# A helical minibinder on a Streptomyces alpha amylase domain

The starting design is a 68-residue minibinder with three helices. Its target is an alpha amylase C-terminal domain-containing protein from Streptomyces ipomoeae, possibly a single domain of it.

Target sequence: WQDGWKCQHAWPEIMRMVAFRNATRGESVANWWDNGGDAIAFGRGSKGYVAINHESSSLSRTYQTSLPAGTYCNVQNNTTVTVNGSGQFTATLGSNTALAIYAGKSSC

Starting binder: HFSSDEILDRLARRAIKYMRENPGSRRTPPPLTYYVEFLRRRASDGEDLDEEVRSKIVLAIIILYLLS

This is the structural model for those sequences.
């Protein structure tokens, strides 16, 4: 993978997770959730949140985070989500999709 | 004998299971690093992939990246 440009050029969703990890570096896992199967979600302190749906059906949930209230870009599909005053947001993830939001990325 | 897509799917599900059983752990099981290059080559060598297949490949690489 010395020519990371070839992989990055073809798969922007993966490159956006590099930015997520850089933005959340050093933070502990917080606000863990899973369905006991192939869906998981967790935050990185108050800096980011990621949700993964590796199920064959759509998953709609309200997620608990430690993020400040505000708007965030879901960098996996370039839509915005709103975290409310309780640190919660609602999203629907299609089969085999992910969501990633992080502090400092409030617009796509 | 497993196809590349089956290997990818099994690695992703094992990674999910590991993270579910070890929330907060930053360790990656050693065998996963050998498969990251395999998955990366699969992702870059593709013909026009069906969107569902592309989504599975992308998600598996994201899951393995989050473990590391």
């Amino acid at each position: 993978w010395q020519d990371g440009w070839k992989c990055q050029h073809a798969w922007p969703e993966i490159m956006r997770m590099v930015a997520f990890r850089n933005a959340t570096r050093g933070e502990s896992v917080a606000n863990w959730w899973d369905n006991g199967g192939d869906a998981i979600a967790f935050g990185r302190g108050s800096k980011g949140y990621v949700a993964i749906n590796h199920e064959s059906s759509s998953l709609s949930r309200t997620y608990q985070t430690s993020l400040p209230a505000g708007t965030y870009c879901n960098v996996q599909n370039n839509t915005t989500v709103t975290v409310n005053g309780s640190g919660q947001f609602t999203a629907t993830l299609g089969s085999n999709t992910a969501l990633a939001i992080y502090a400092g990325k409030s617009s796509c | 004998h497993f196809s590349s897509d089956e290997i990818l799917d099994r690695l992703a599900r094992r990674a999910i299971k590991y993270m579910r059983e070890n929330p907060g752990s930053r360790r990656t099981p050693p065998p996963l690093t050998y498969y990251v290059e395999f998955l990366r080559r699969r992702a870059s060598d593709g013909e026009d992939l069906d969107e569902e297949v592309r989504s599975k490949i992308v998600l598996a690489i994201i899951i393995l990246y989050l473990l590391s």

Helix 1 of the binder lies across target D38, I40 and H54, and the following loop meets target W32. Helix 2 touches target W1. Helix 3 runs along a largely nonpolar target surface that includes W11, I14, M17, V50 and I52. All structures and binding effects described here are computed, not measured. Each candidate is built from, and compared with, the best design so far, called the baseline.

## The contact faces of the helices

The first candidate carries three swaps: R to I at position 13, R to Q at position 54 and I to D at position 61. Binder R13 forms a salt bridge with target D38, R54 pairs with target E13 and contacts A10 and W11, and I61 rests on target I14. Predicted affinity falls sharply. No reliable pose emerges. Removing salt bridges and placing a charge against a nonpolar patch could both be costly, but the effects cannot be separated.

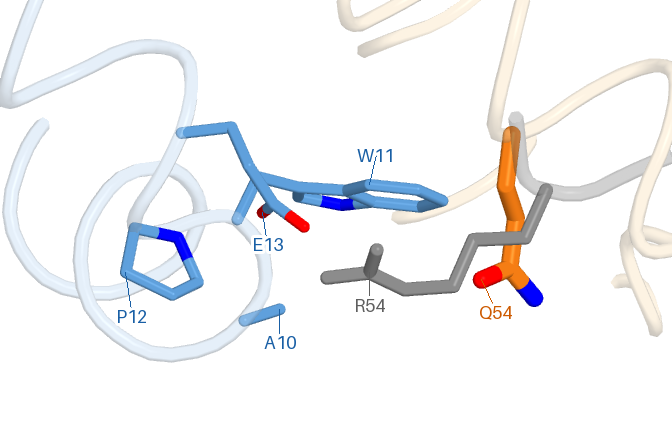
R to Q at position 54, overlaid on the earlier pose, with the old side chain gray, the new one orange and target A10, W11, P12 and E13 blue. Here and below, any dashes link polar atoms that lie close in one sampled model; the text follows the consensus of the predictions, so the two can differ.

Next comes I to L at position 57, where the isoleucine has no steady contact with the target. The swap is expected to hurt. The leucine reaches target W11, but the pose shifts and helix 3 loses contacts with target M17, N96 and T97, which may outweigh the gain.

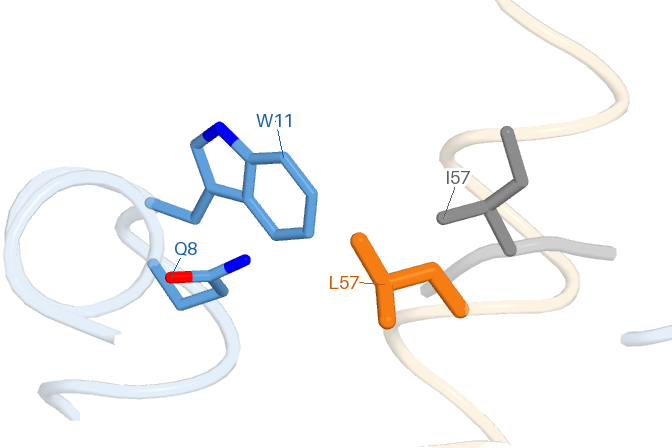
I to L at position 57, near target Q8 and W11.

Another candidate combines I to Y at position 16 with S to P at position 55. Binder I16 sits against target D38 and H54, while S55 grazes target N96. The pair is computed to be strongly unfavorable, and no dependable pose is found. Tyrosine may be too bulky here, or proline may disturb helix 3.

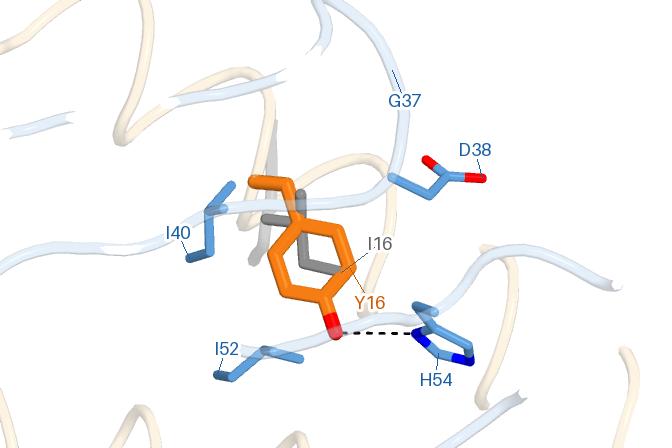
I to Y at position 16, with target G37, D38, I40, I52 and H54.

R to L at position 40 arrives with V to K at position 58. The arginine leans on target W1, and the valine on target W11 and E13. Predicted affinity falls. The leucine moves to target W5, and the lysine forms a salt bridge with E13 while binder R54 loses its own. One ion pair may simply replace another, leaving nothing to offset the other changes.

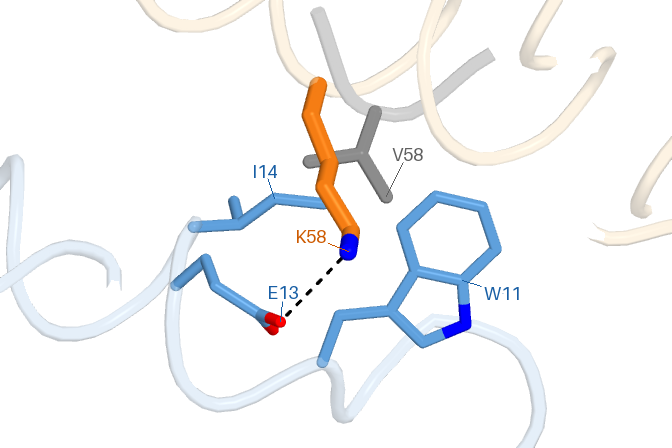
V to K at position 58, beside target W11, E13 and I14.

## Around target H54 and N96

With the starting design still the baseline, the next swap is A to I at position 12, where alanine only brushes target H54. Predicted affinity rises sharply, and this candidate becomes the baseline. The isoleucine packs against the histidine, probably filling space that a methyl group leaves empty. Elsewhere, binder L66 gains a backbone hydrogen bond to target R44.

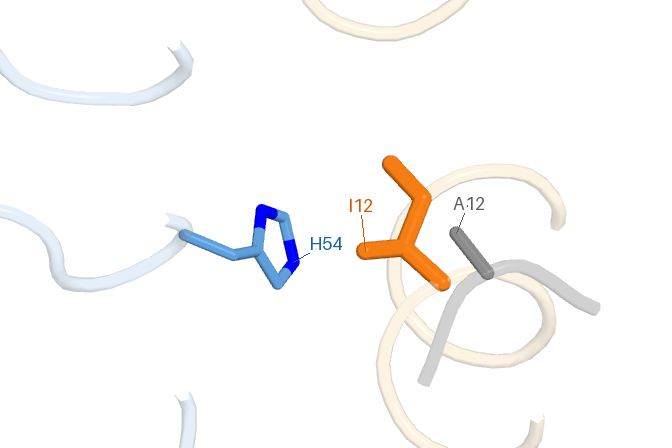
A to I at position 12, next to target H54.

E to R at position 37 is then paired with S to K at position 55. The glutamate makes no lasting target contact, and the serine now lies against target N96. Together they are expected to help, and both enter the baseline. The lysine keeps the N96 contact and adds a hydrogen bond to the backbone of target S95, while binder R37 stays clear of the target. The new bond is a plausible cause, though a more positive charge may also suit the acidic residues at this site.

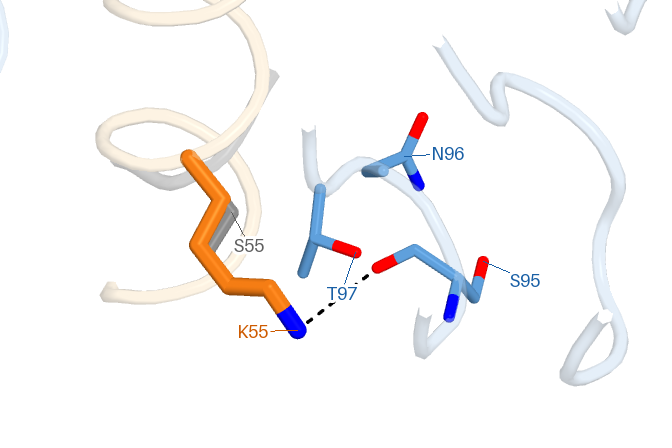
S to K at position 55, with target S95, N96 and T97.

## Helix 1 and the loop beside target W32

The next candidate has P to R at position 23, a loop proline resting on target W32. This is computed to be highly unfavorable. The arginine still touches W32, but binder R20 loses its packing against target G37 and I40, and K55 its bond to target S95. Proline's rigid ring probably holds the loop in a shape that supports the wider pose.

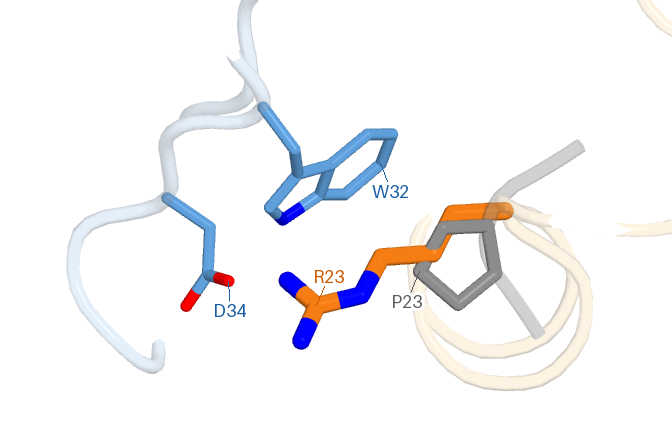
P to R at position 23, near target W32 and D34.

M to W at position 19 comes with R to T at position 20. The methionine contacts target I40 and F42. The arginine stretches across target W32, D34, G36 and I40 and hydrogen-bonds to the G37 backbone. Predicted affinity drops. Both replacements make only glancing contact, suggesting that the long, flexible originals follow this surface better than a rigid ring and a short branch.

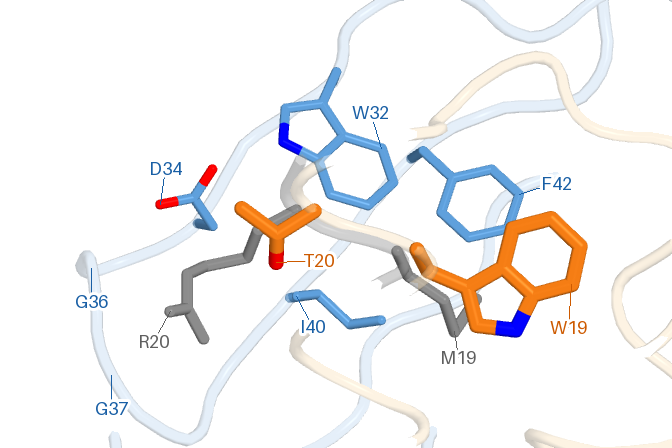
M to W at position 19 and R to T at position 20, with target W32, D34, G37, I40 and F42.

R to Q at position 13 changes only the residue that forms a salt bridge with target D38. It is expected to hurt. Glutamine scarcely reaches D38 or H54, and binder R20 and K55 lose contacts too. The charge pair probably helps anchor helix 1.

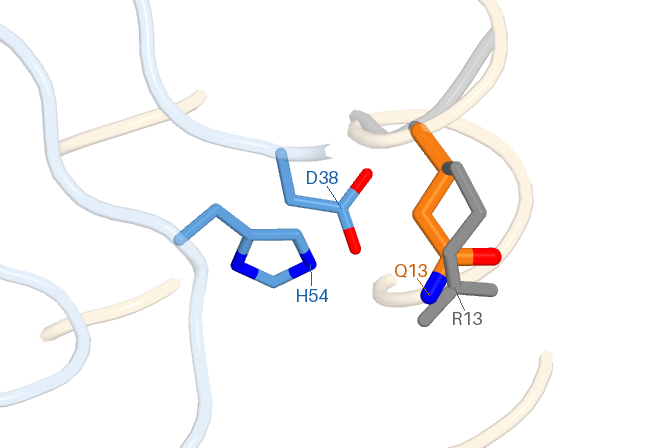
R to Q at position 13, near target D38 and H54.

R to Q at position 20 alters the arginine that spans target W32 to I40. The result is computed to be unfavorable. Glutamine preserves the hydrogen bond to target G37 but no longer packs against G36 and G37. Arginine's length, and perhaps its charge near target D34, seems to matter beyond that bond.

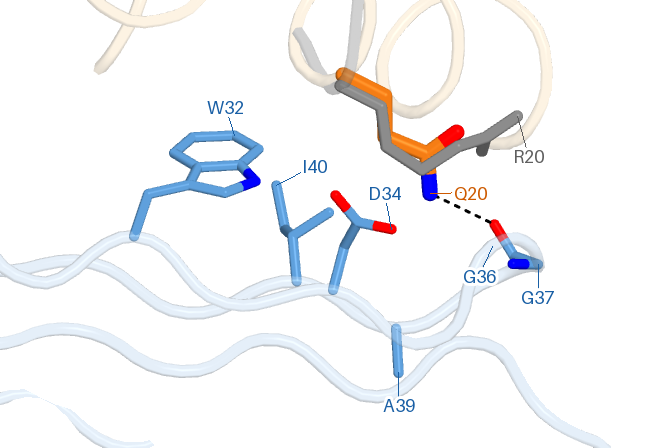
R to Q at position 20, with target W32, D34, G36, G37 and I40.

P to R at position 23 returns alongside S to L at position 44. The proline sits on target W32, and the serine skims target G4 and C7. Predicted affinity declines. The leucine only grazes target K6, while binder R20 and K55 lose the same contacts as with the proline swap alone, making that swap the likelier cause.

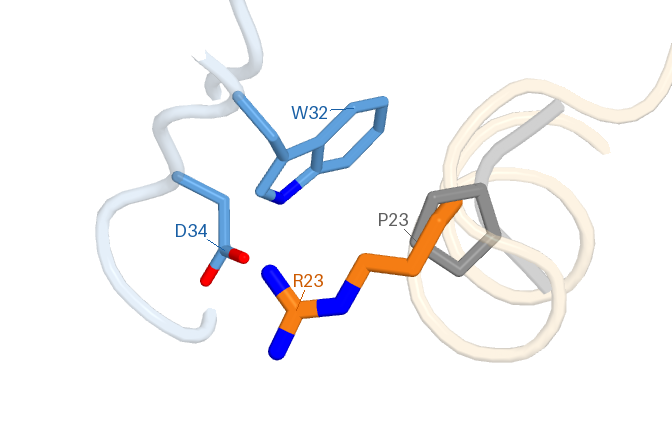
P to R at position 23, beside target W32 and D34.

## Helices 2 and 3 along the target's N-terminal region

One candidate brings together R to G at position 13, S to Y at position 44 and L to A at position 49. The original residues respectively pair with target D38, skim target G4 and C7, and touch target W11. The combination is expected to hurt. The salt bridge disappears, and neither the tyrosine nor the alanine holds a target contact. This fits a need for binder R13, although all three swaps may contribute.

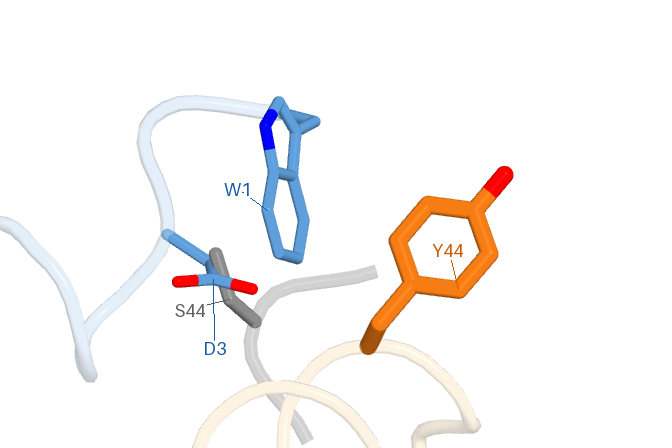
S to Y at position 44, with the old binder overlaid on the new pose near target W1 and D3.

The next combines S to R at position 44, I to L at position 57 and Y to L at position 65. The serine lies loosely by target G4 and C7, the isoleucine now touches target W11, and the tyrosine covers target M17 and V18. Predicted affinity rises, and all three are carried forward. The new arginine packs against G4, and the leucines keep their predecessors' partners. Binder I61 gains target W11 and L66 gains target F20, so helix 3 may seat better. No single swap can be credited, and the one at position 57 is unfavorable alone in the starting design.

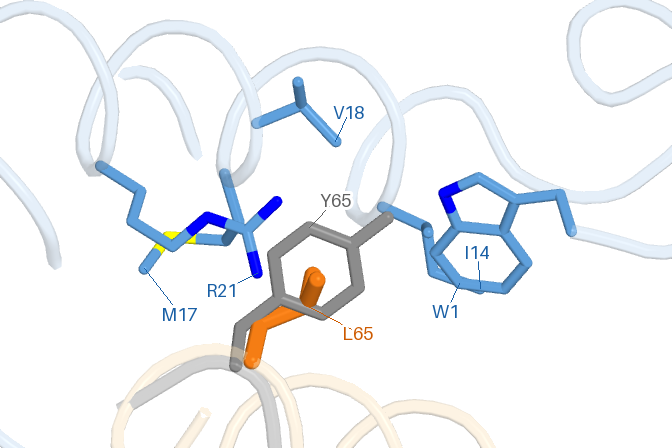
Y to L at position 65, with target W1, I14, M17, V18 and R21.

P to R at position 23 is next joined by T to G at position 28 and I to F at position 63. The proline contacts target W32, the threonine has no steady partner, and the isoleucine brushes target I52. The set is computed to be unfavorable. Phenylalanine packs against target I40 and I52, but helix 1 loses contacts with target G37, D38 and H54. The altered loop, the larger ring or both may displace it.

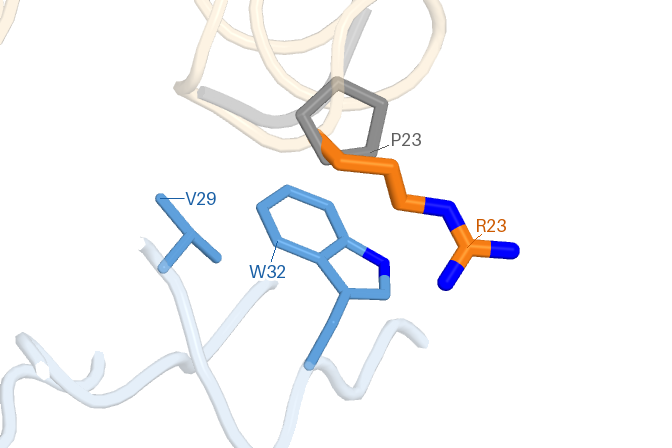
P to R at position 23, near target V29 and W32.

Another candidate has P to R at position 23, R to V at position 40 and L to P at position 49. Binder P23 rests on target W32 and R40 on target W1, while L49 now has no stable contact. Predicted affinity falls. The valine loses W1, and the new proline meets target W11. Losing P23 could suffice to explain this, so the valine's share is uncertain.

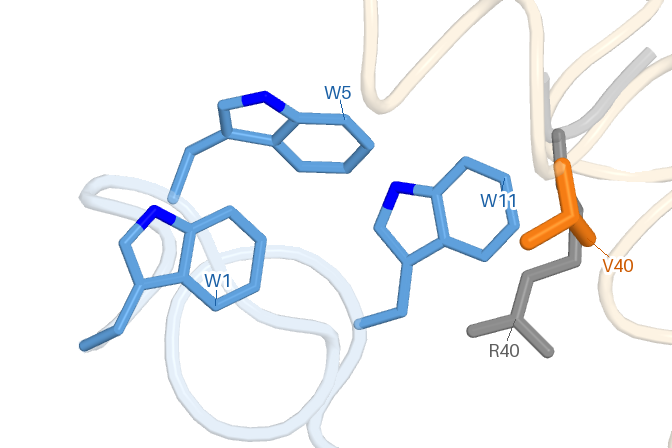
R to V at position 40, with target W1, W5 and W11.

V to I at position 58 enlarges a side chain lying against target W11. Predicted affinity is essentially unchanged, and the baseline keeps valine. Isoleucine adds contact with target E13 while binder I61 loses W11, apparently an even trade.

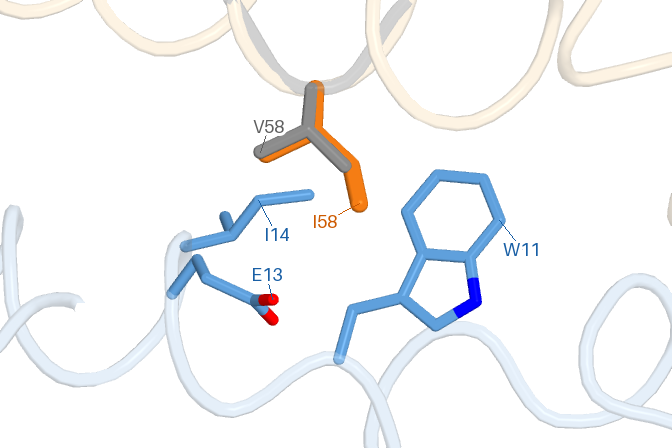
V to I at position 58, beside target W11, E13 and I14.

I to F at position 63 now appears alone, replacing a light touch on target I52. It is expected to hurt. The ring packs against target I40 and I52, yet binder I16 loses target H54, and R20 loses packing on G37 and I40 despite gaining a salt bridge with target D34. The added bulk seems to crowd helix 1 out of position.

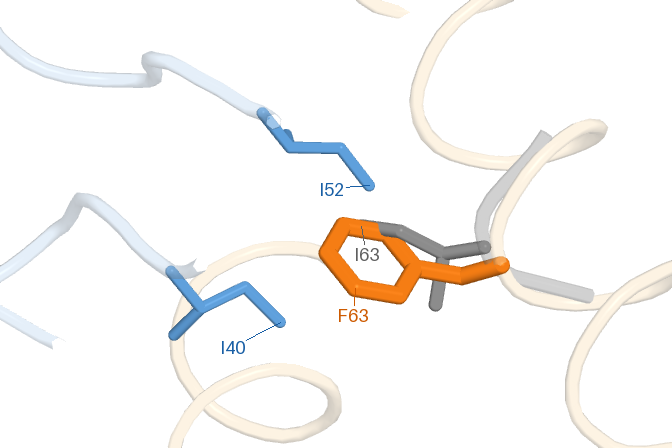
I to F at position 63, with target I40 and I52.

## The binder's loops and neighboring positions

D to N at position 48 accompanies S to Q at position 68. The aspartate has no regular target contact, and the serine hydrogen-bonds to target R21. The pair is computed to be about neutral and is not kept. Glutamine also bonds to R21 and asparagine stays free, which probably explains the lack of change.

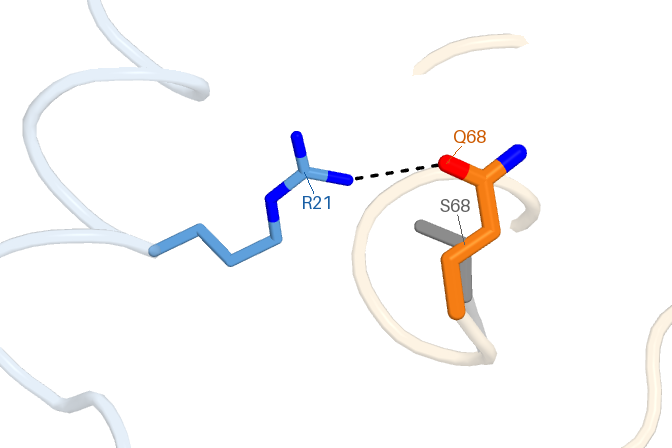
S to Q at position 68, next to target R21.

Y to F at position 18 is combined with R to S at position 27, where neither original residue steadily touches the target. Predicted affinity holds about level, and the baseline stands. The replacements also stay off the target, so they likely have little influence on the interface.

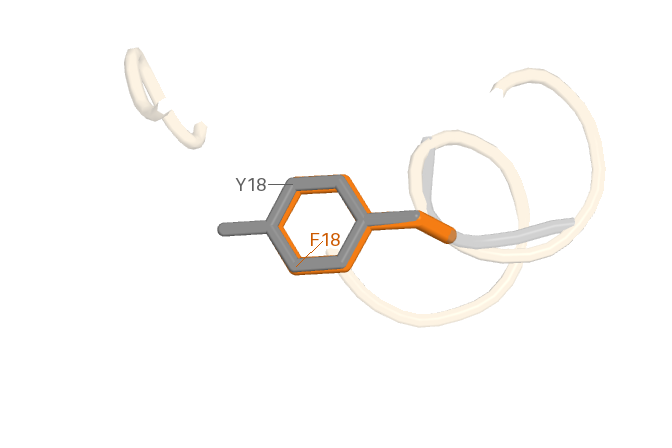
Y to F at position 18, with no target residue close enough to show.

## The whole interface

The best design overall carries I12, R37, R44, K55, L57 and L65 in place of the starting residues. Its predicted affinity is far higher than at the start, and its interface is modelled with confidence.

Final binder: HFSSDEILDRLIRRAIKYMRENPGSRRTPPPLTYYVRFLRRRARDGEDLDEEVRKKLVLAIIILLLLS

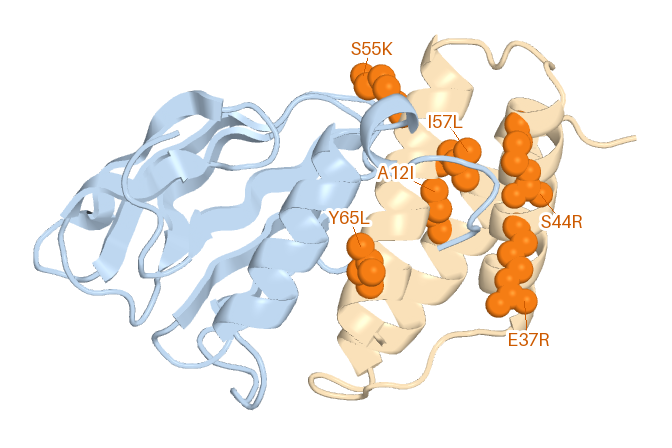
The final complex, with the target pale blue, the binder pale orange and the changed side chains as orange spheres.

On binder helix 1, the predictions favor a branched nonpolar residue at position 12 against target H54, the clearest single gain. They also favor arginine at 13 for target D38, arginine at 20 across target W32 to I40, and the loop proline at 23 on W32. Binder I16 and M19 complete this face, though neither is tested alone.

On helix 3, the favored design uses aliphatic side chains at 57, 58, 59, 61, 62, 65 and 66 to cover target W11, I14, M17, V18, F20, V50 and I52. Lysine at 55 reaches the target S95 backbone, and helix 2 arginines at 40 and 44 meet target W1 and G4, although these residues are supported only by combined swaps. Binder positions 18, 27, 48 and 68 tolerate the changes tried.

The predictions disfavor shortening the arginines at 13 and 20, putting arginine at 23 and placing phenylalanine at 63. Tyrosine at 16, proline at 55 and aspartate at 61 remain suspect from combinations. A new contact is best judged by whether helices 1 and 3 both stay seated on the target.